Target, a bacterial 2Fe-2S ferredoxin: MVGARRMTGRGAAAGALRRAGRMSQYERHVFVCDGKRCGRDGSEDVRDALKECVSRAGLKKRVRINRAGCLGQCGHGPMVVVYPEGVWYAGVDAAGGRRIGEEHLIGGRVVSALRYVAPPGDNKR

Starting nanobody, numbered sequentially along its chain: QVQLQESGGGLVQAGGSLRLSCAVSGITVSTSDMYWYRQAPGKQRELVAIIYDKGIIVYADSAKGRFTISRDNTKNTVYLQMDNLKPEDTAVYYCNAYYKKRYYWGQGTQVTVSS

Predicted complex (target, then binder):
Amino acid sequence: MVGARRMTGRGAAAGALRRAGRMSQYERHVFVCDGKRCGRDGSEDVRDALKECVSRAGLKKRVRINRAGCLGQCGHGPMVVVYPEGVWYAGVDAAGGRRIGEEHLIGGRVVSALRYVAPPGDNKR
Amino acid sequence: QVQLQESGGGLVQAGGSLRLSCAVSGITVSTSDMYWYRQAPGKQRELVAIIYDKGIIVYADSAKGRFTISRDNTKNTVYLQMDNLKPEDTAVYYCNAYYKKRYYWGQGTQVTVSS
Repeated sequence: MVGARRMTGRGAAAGALRRAGRMSQYERHVFVCDGKRCGRDGSEDVRDALKECVSRAGLKKRVRINRAGCLGQCGHGPMVVVYPEGVWYAGVDAAGGRRIGEEHLIGGRVVSALRYVAPPGDNKR
Repeated sequence: QVQLQESGGGLVQAGGSLRLSCAVSGITVSTSDMYWYRQAPGKQRELVAIIYDKGIIVYADSAKGRFTISRDNTKNTVYLQMDNLKPEDTAVYYCNAYYKKRYYWGQGTQVTVSS
């Protein structure tokens, strides 16, 4: 049983919240870039879609949607990052925000089509 | 005019099964994202299952392994098969659709699971 057993919350990092007690005030933190370029590219709509999804799904006490300033990846925005998994998403519009909320935050599956992979550190264009 | 009508709720013993139906008019289920939510007394509404227009299915943890969402495109109807029901599944179950950037809700159907 490969991916599903690891992705269903049994992984070491993601599973840190299961039995050992809480490592933070929320099960997940979602950071939405709100720097000038991300804002111009519609990051507020992305944040609103994520918040609406969390609210509709009854997750407000478990999942926190936060604004974050520049995430060092200018030109790839809007950016969304999900912790504790450490998954970065790029080019996210409102529909993408909804998919991330539903598939990742609720369903536990990374939205592969939006996943951002870049060298460590700053990645600007 | 978009309308969603749930049916199939009722009283069932723990361990039993129910199938909920959501009859939809005004939009096509096969080209819409369709949802089941539930709300127990005094609790926030929570997601149960999703079936996307492309057929991808998502379950909340509380539903995995026990509930199955499906649709019949010829009847324009979405189903929720609920097996191995537990008292904590007692709630009003709502059908919901996302279409043209708007959400549409049914009026709900009561499911009561007795121990």

The site is largely helical and rich in charge, with target Arg56 and Ala57 on one stretch and Arg98, Glu102, Glu103 and Ile106 on another. At the start, the binder's CDR1 meets target Arg98 and Glu102, CDR2 reaches Glu102, Glu103 and the loop residue Arg109, and CDR3 lies against Arg56 and Arg98. Framework residues cover the region around target Arg56.

All structures and outcomes here are computed predictions, plausible but untested by experiment. Each candidate is built on the baseline, the best design up to that point.

## Candidate 1: positions 33 and 103

Changing binder Asp33 to Glu in CDR1 and Tyr103 to Phe in CDR3 gives a poorer predicted binder. Asp33 forms a salt bridge with target Arg98, while Tyr103 packs against target Arg56 and hydrogen bonds to it. Glu extends the acid's reach and Phe lacks the hydroxyl. Either could matter, but the variant has no reliable pose to distinguish them.

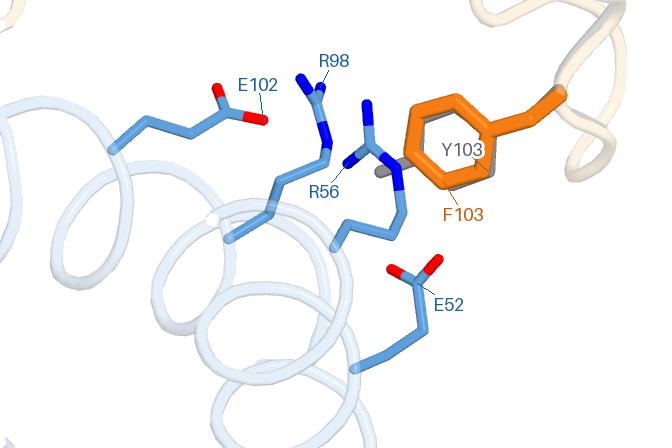
Tyr103 to Phe, laid onto the earlier pose with target Glu52, Arg56, Arg98 and Glu102; in close-ups, old side chains are gray, new ones orange and target residues blue. These views use one predicted model apiece and draw its polar contacts as dashes; a bond that most other predictions lack is treated as absent in the text.

## Candidate 2: position 33

Binder Asp33 to Gln, on its own, is expected to reduce affinity. A neutral amide cannot keep the salt bridge to target Arg98, and the placement of the nanobody becomes uncertain. Gln is also longer, so charge, length or both may be responsible.

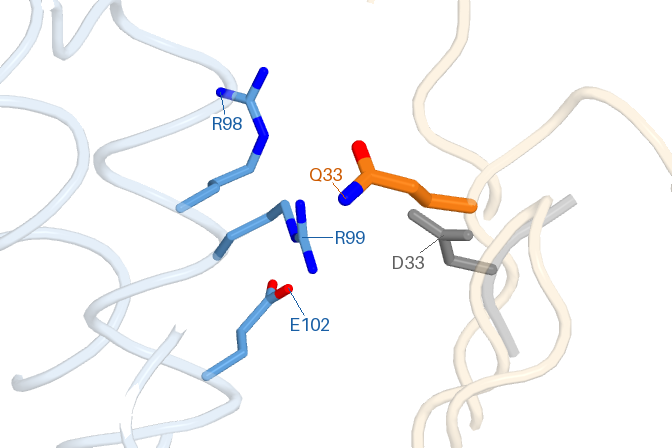
Asp33 to Gln, with target Arg98, Arg99 and Glu102.

## Candidate 3: positions 32 and 57

With binder Ser32 to Ala in CDR1 and Ile57 to Arg in CDR2, predicted binding is improved. Position 32 has no lasting contact with the target in either form, and position 57 loses its backbone hydrogen bond to target Arg109. The contacts do not explain the gain, and neither substitution can be credited alone. Both enter the baseline.

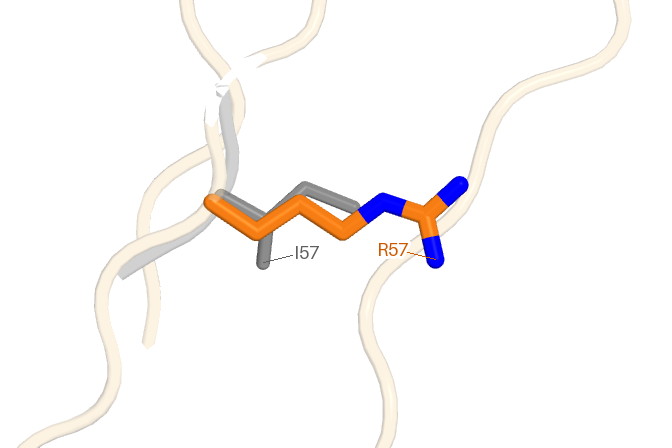
Ile57 to Arg, with no target residue near enough to draw.

## Candidate 4: positions 52 and 58

Binder Tyr52 to Lys and Val58 to Met, both in CDR2, leave predicted binding essentially unchanged. Tyr52 rests against target Arg99, Glu102 and Glu103 and hydrogen bonds to Glu102. Lys makes a salt bridge to Glu102 and still touches Glu103, but brings its positive charge near target Arg98. Met58 extends the valine's packing on Glu103 to Glu102 and Gly107, and binder Asp33 now lies near the like-charged Glu102. The new contacts bring no net benefit, so the baseline stays.

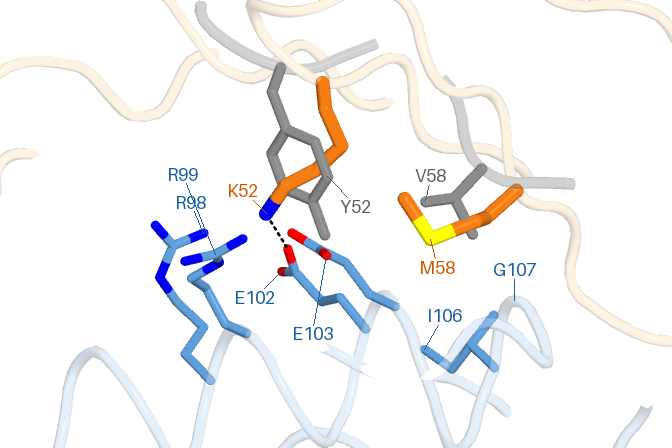
Tyr52 to Lys and Val58 to Met, with target Arg98, Glu102, Glu103 and Gly107 among the residues drawn.

## Candidate 5: positions 32 and 103

A candidate with binder Ala32 to Ser and Tyr103 to Asp ranks about level with the baseline. Position 32 remains out of steady contact. Asp103 gives up the tyrosine's packing and hydrogen bond at target Arg56 and pairs with target Arg98, while binder Asp33 loses its own bridge to that arginine. One acid seems to stand in for the other. Neither substitution is kept.

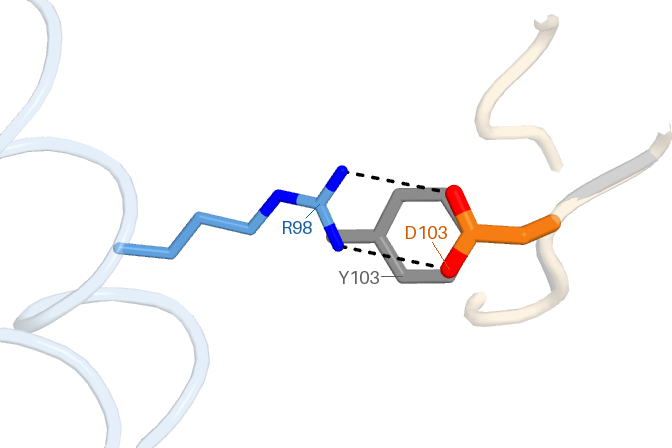
Tyr103 to Asp with target Arg98, the old binder laid onto the new pose.

## Candidate 6: positions 58 and 59

Binder Val58 to Tyr with Tyr59 to Phe is expected to reduce affinity sharply. In the baseline, Val58 lies against target Glu103 and Tyr59 only grazes Ile106 and Gly107. The variant cannot be placed with confidence. Crowding by the new ring at 58 is plausible, although the hydroxyl lost at 59 may also count.

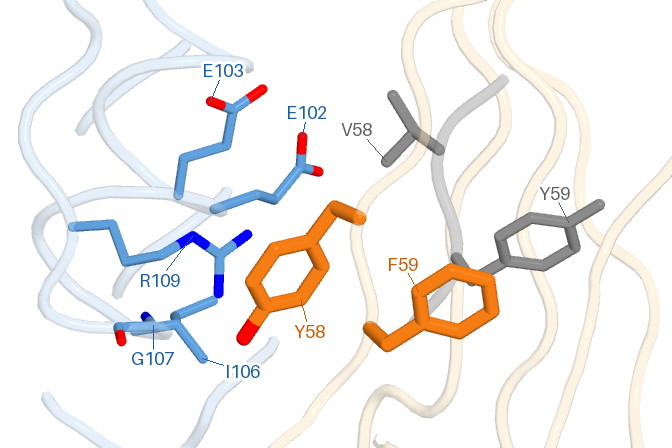
Val58 to Tyr and Tyr59 to Phe, with target Glu102, Glu103, Ile106, Gly107 and Arg109.

## Candidate 7: positions 52 and 103

Combining binder Tyr52 to Phe with Tyr103 to Leu yields a much poorer predicted binder. These tyrosines hydrogen bond to target Glu102 and Arg56, respectively, and neither new side chain can do so. No dependable pose emerges. Since Asp was tolerated at 103 in candidate 5, suspicion falls on the loss of a polar partner for Glu102, but Leu103 is not cleared.

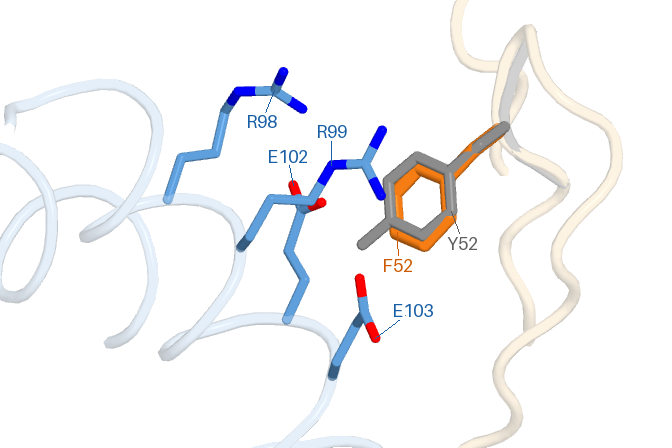
Tyr52 to Phe, laid onto the earlier pose with target Arg98, Arg99, Glu102 and Glu103.

## Candidate 8: position 58

Binder Val58 to Phe ranks lower. The compact valine packs against target Glu103, whereas the variant has no settled pose. This isolated substitution supports the inference that an aromatic ring fits poorly against this part of the helix.

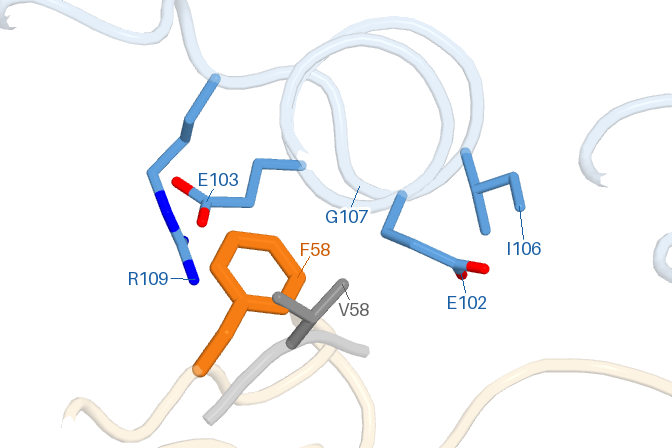
Val58 to Phe, with target Glu102, Glu103, Ile106, Gly107 and Arg109.

## Candidate 9: positions 35 and 52

Predicted binding is greatly reduced by binder Tyr35 to Asp in CDR1 together with Tyr52 to Arg. Both tyrosines pack against target Glu102 and hydrogen bond to it, and without them the complex is poorly defined. Asp35 would put a negative charge near that glutamate. Arg52 could in principle pair with it, but might be repelled by target Arg98. Their effects cannot be separated.

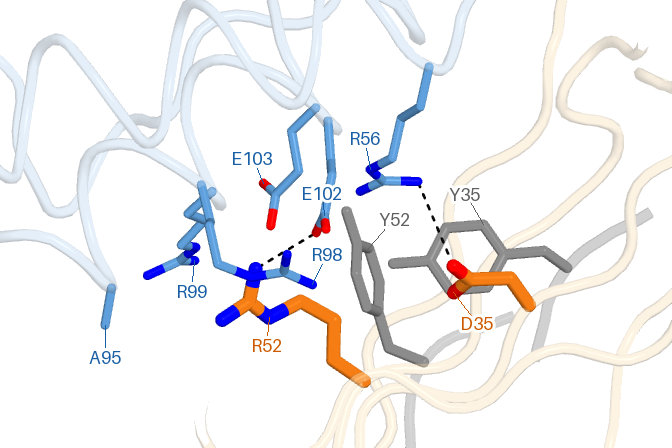
Tyr35 to Asp and Tyr52 to Arg, with target residues including Arg98, Glu102 and Glu103.

## Candidate 10: position 52

Binder Tyr52 to Lys, this time alone, is a far better predicted binder. The tyrosine's hydrogen bond to target Glu102 becomes a salt bridge, and the lysine packs along Glu103, which binder Val58 no longer touches. A flexible cation appears to suit this acidic patch well enough to outweigh its nearness to target Arg98, and that of binder Asp33 to Glu102.

Candidate 4 differs only by Met58, so that residue evidently cancels the gain despite its wider packing. Lys52 joins the baseline.

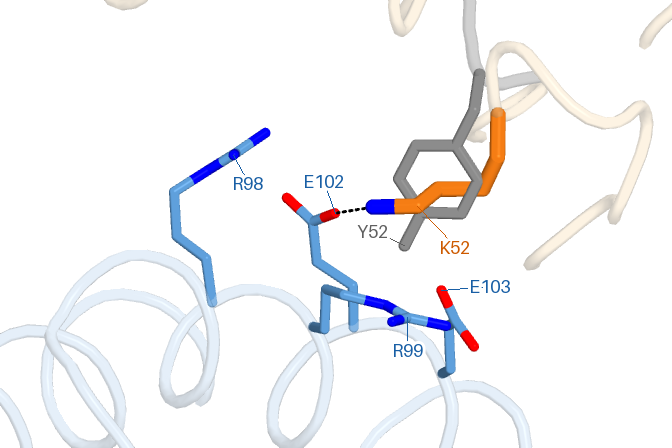
Tyr52 to Lys, with target Arg98, Arg99, Glu102 and Glu103.

## Candidate 11: position 54

Binder Lys54 to Glu, in CDR2, makes little difference to predicted binding. The lysine has no steady target partner, and the glutamate sits near the like-charged target Glu103 without evident cost, perhaps because solvent screens the charges. The baseline keeps Lys54.

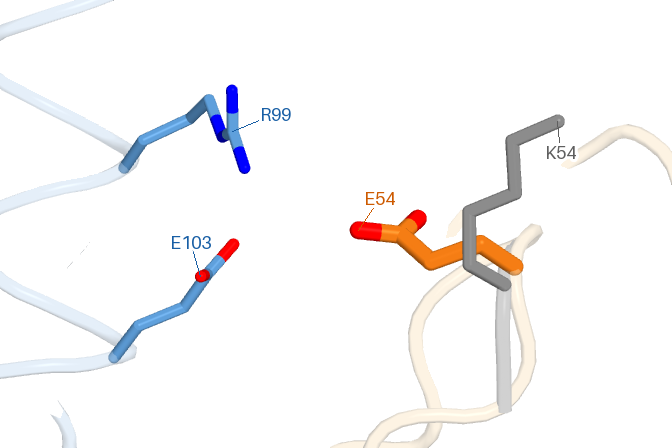
Lys54 to Glu, with target Arg99 and Glu103.

## Candidate 12: positions 50 and 58

The pairing of binder Ile50 to Lys and Val58 to Tyr, both in CDR2, ranks far lower. Ile50 packs against target Glu102, and in this baseline Val58 touches Glu102, Ile106 and Gly107. The variant finds no convincing pose. Every candidate with a ring at 58 has ranked lower, so this result says little about Lys50 itself.

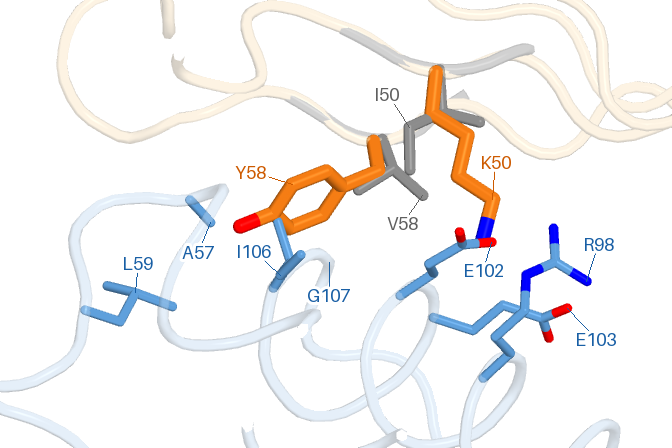
Ile50 to Lys and Val58 to Tyr, laid onto the earlier pose with target residues including Glu102, Ile106 and Gly107.

## Candidate 13: positions 35 and 98

Binder Tyr35 to Phe with Tyr98 to Arg, in CDR3, is expected to reduce affinity substantially. Tyr35 here hydrogen bonds to target Arg98 and Glu102, which the Phe side chain cannot do. Binder Tyr98 packs against the target's Arg98, so its replacement would set arginine against arginine. Either change could account for the loss of a well-defined pose.

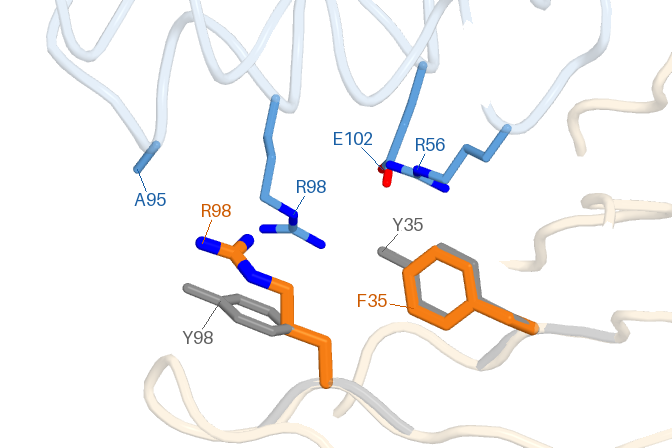
Tyr35 to Phe and Tyr98 to Arg, laid onto the earlier pose with target Arg56, Ala95, Arg98 and Glu102.

## Candidate 14: position 98

Binder Tyr98 to Asn alone produces a much poorer predicted binder, with no trustworthy pose. A small amide cannot offer target Arg98 the broad surface of an aromatic ring. That packing therefore looks important, and its loss may also explain candidate 13.

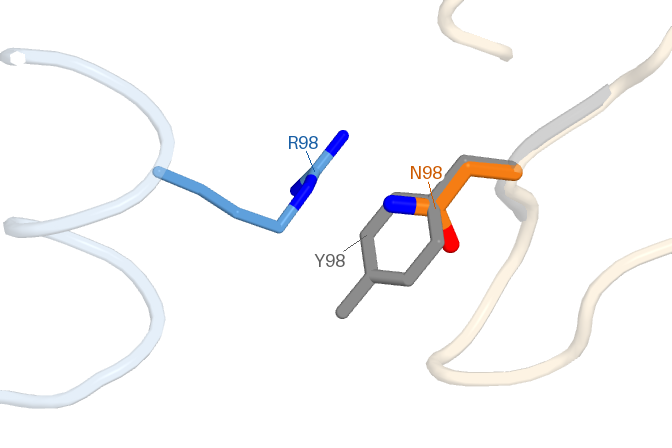
Binder Tyr98 to Asn, laid onto the earlier pose with target Arg98.

## Candidate 15: positions 54 and 56

Binder Lys54 to Glu with Ile56 to Met, both in CDR2, is expected to enhance affinity. Ile56 touches only target Arg109, while the longer, more flexible Met also lies across Glu103 and Gly107. Glu54, replacing a lysine with no steady contact, again sits near Glu103, and binder Val58 loses its packing on Glu102. Because Glu54 alone had little effect on this same baseline, Met56 is the likely source of the gain, though the two could cooperate. Both are carried forward.

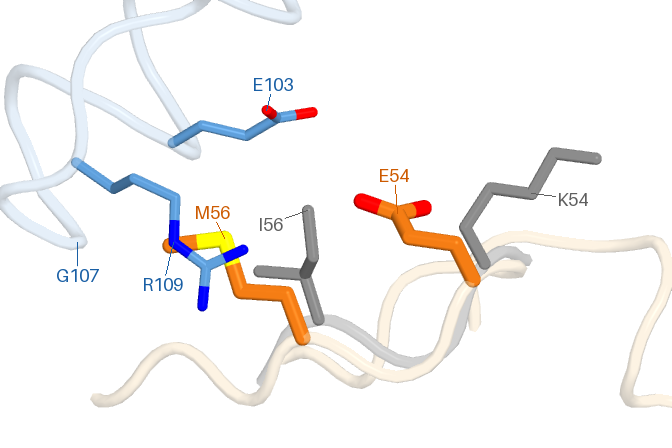
Lys54 to Glu and Ile56 to Met, with target Glu103, Gly107 and Arg109.

## Candidate 16: positions 35 and 56

With binder Tyr35 to Asn and Met56 to Asp, predicted binding is strongly reduced. Asn35 makes no steady contact, forfeiting the hydrogen bonds to target Arg98 and Glu102 and the packing on Glu102. Asp56 trades the methionine's packing for a salt bridge to target Arg109, at the price of sitting near Glu103.

The rest of CDR2 adjusts: Lys52 and Val58 pack against target Glu102 while leaving Glu103 and Gly107, respectively, and binder Arg57 makes a backbone hydrogen bond to Arg109. These additions apparently fail to compensate, and either substitution could be the main cause. The baseline stands.

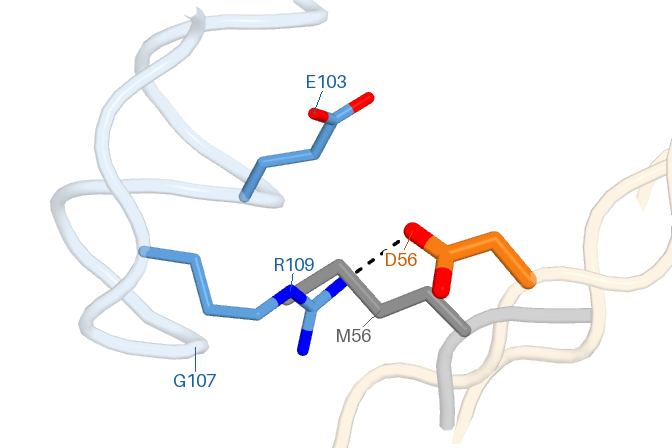
Met56 to Asp, with target Glu103, Gly107 and Arg109.

## The resulting design

Candidate 15 is the best overall, a far better predicted binder than the start, with a confidently modelled interface. It carries Ser32 to Ala, Tyr52 to Lys, Lys54 to Glu, Ile56 to Met and Ile57 to Arg.

Final sequence: QVQLQESGGGLVQAGGSLRLSCAVSGITVSTADMYWYRQAPGKQRELVAIIKDEGMRVYADSAKGRFTISRDNTKNTVYLQMDNLKPEDTAVYYCNAYYKKRYYWGQGTQVTVSS

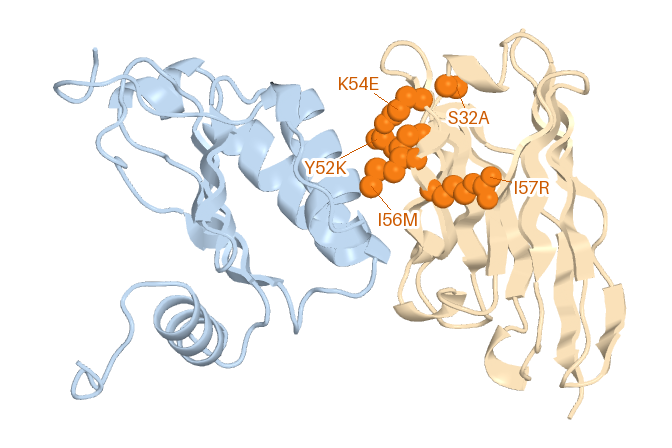
The whole final complex, with the target pale blue, the binder pale orange and side chains that differ from the start as orange spheres.

The predictions favor an interface centered on target Arg98, Glu102 and Glu103. The clearest gain comes from Lys at binder position 52, which in the final model forms salt bridges with both glutamates. Target Arg98 is best served by a short acid at binder position 33 and an aromatic ring at 98. Binder Tyr35 hydrogen bonds to both Arg98 and Glu102, and every candidate replacing it ranks far lower, although it is never changed alone.

Beside this polar center, the models favor nonpolar packing: binder Met56 across target Glu103, Gly107 and Arg109, a compact Val58 against Ile106 and Gly107, and Ile50 against Glu102. In the framework, binder Tyr37 and Leu47 hold target Arg56 and Ala57, and Asp61 pairs with target Arg62, though none of these is varied. Binder position 54 accepts either charge, and Tyr103 appears replaceable in at least one setting.

The predictions argue against larger side chains at binder position 58, especially rings, against amides at 33 or 98, and against stripping Glu102 of its polar partners. A new salt bridge deserves caution when it costs existing packing or lands beside a like charge, and is best judged as a single substitution.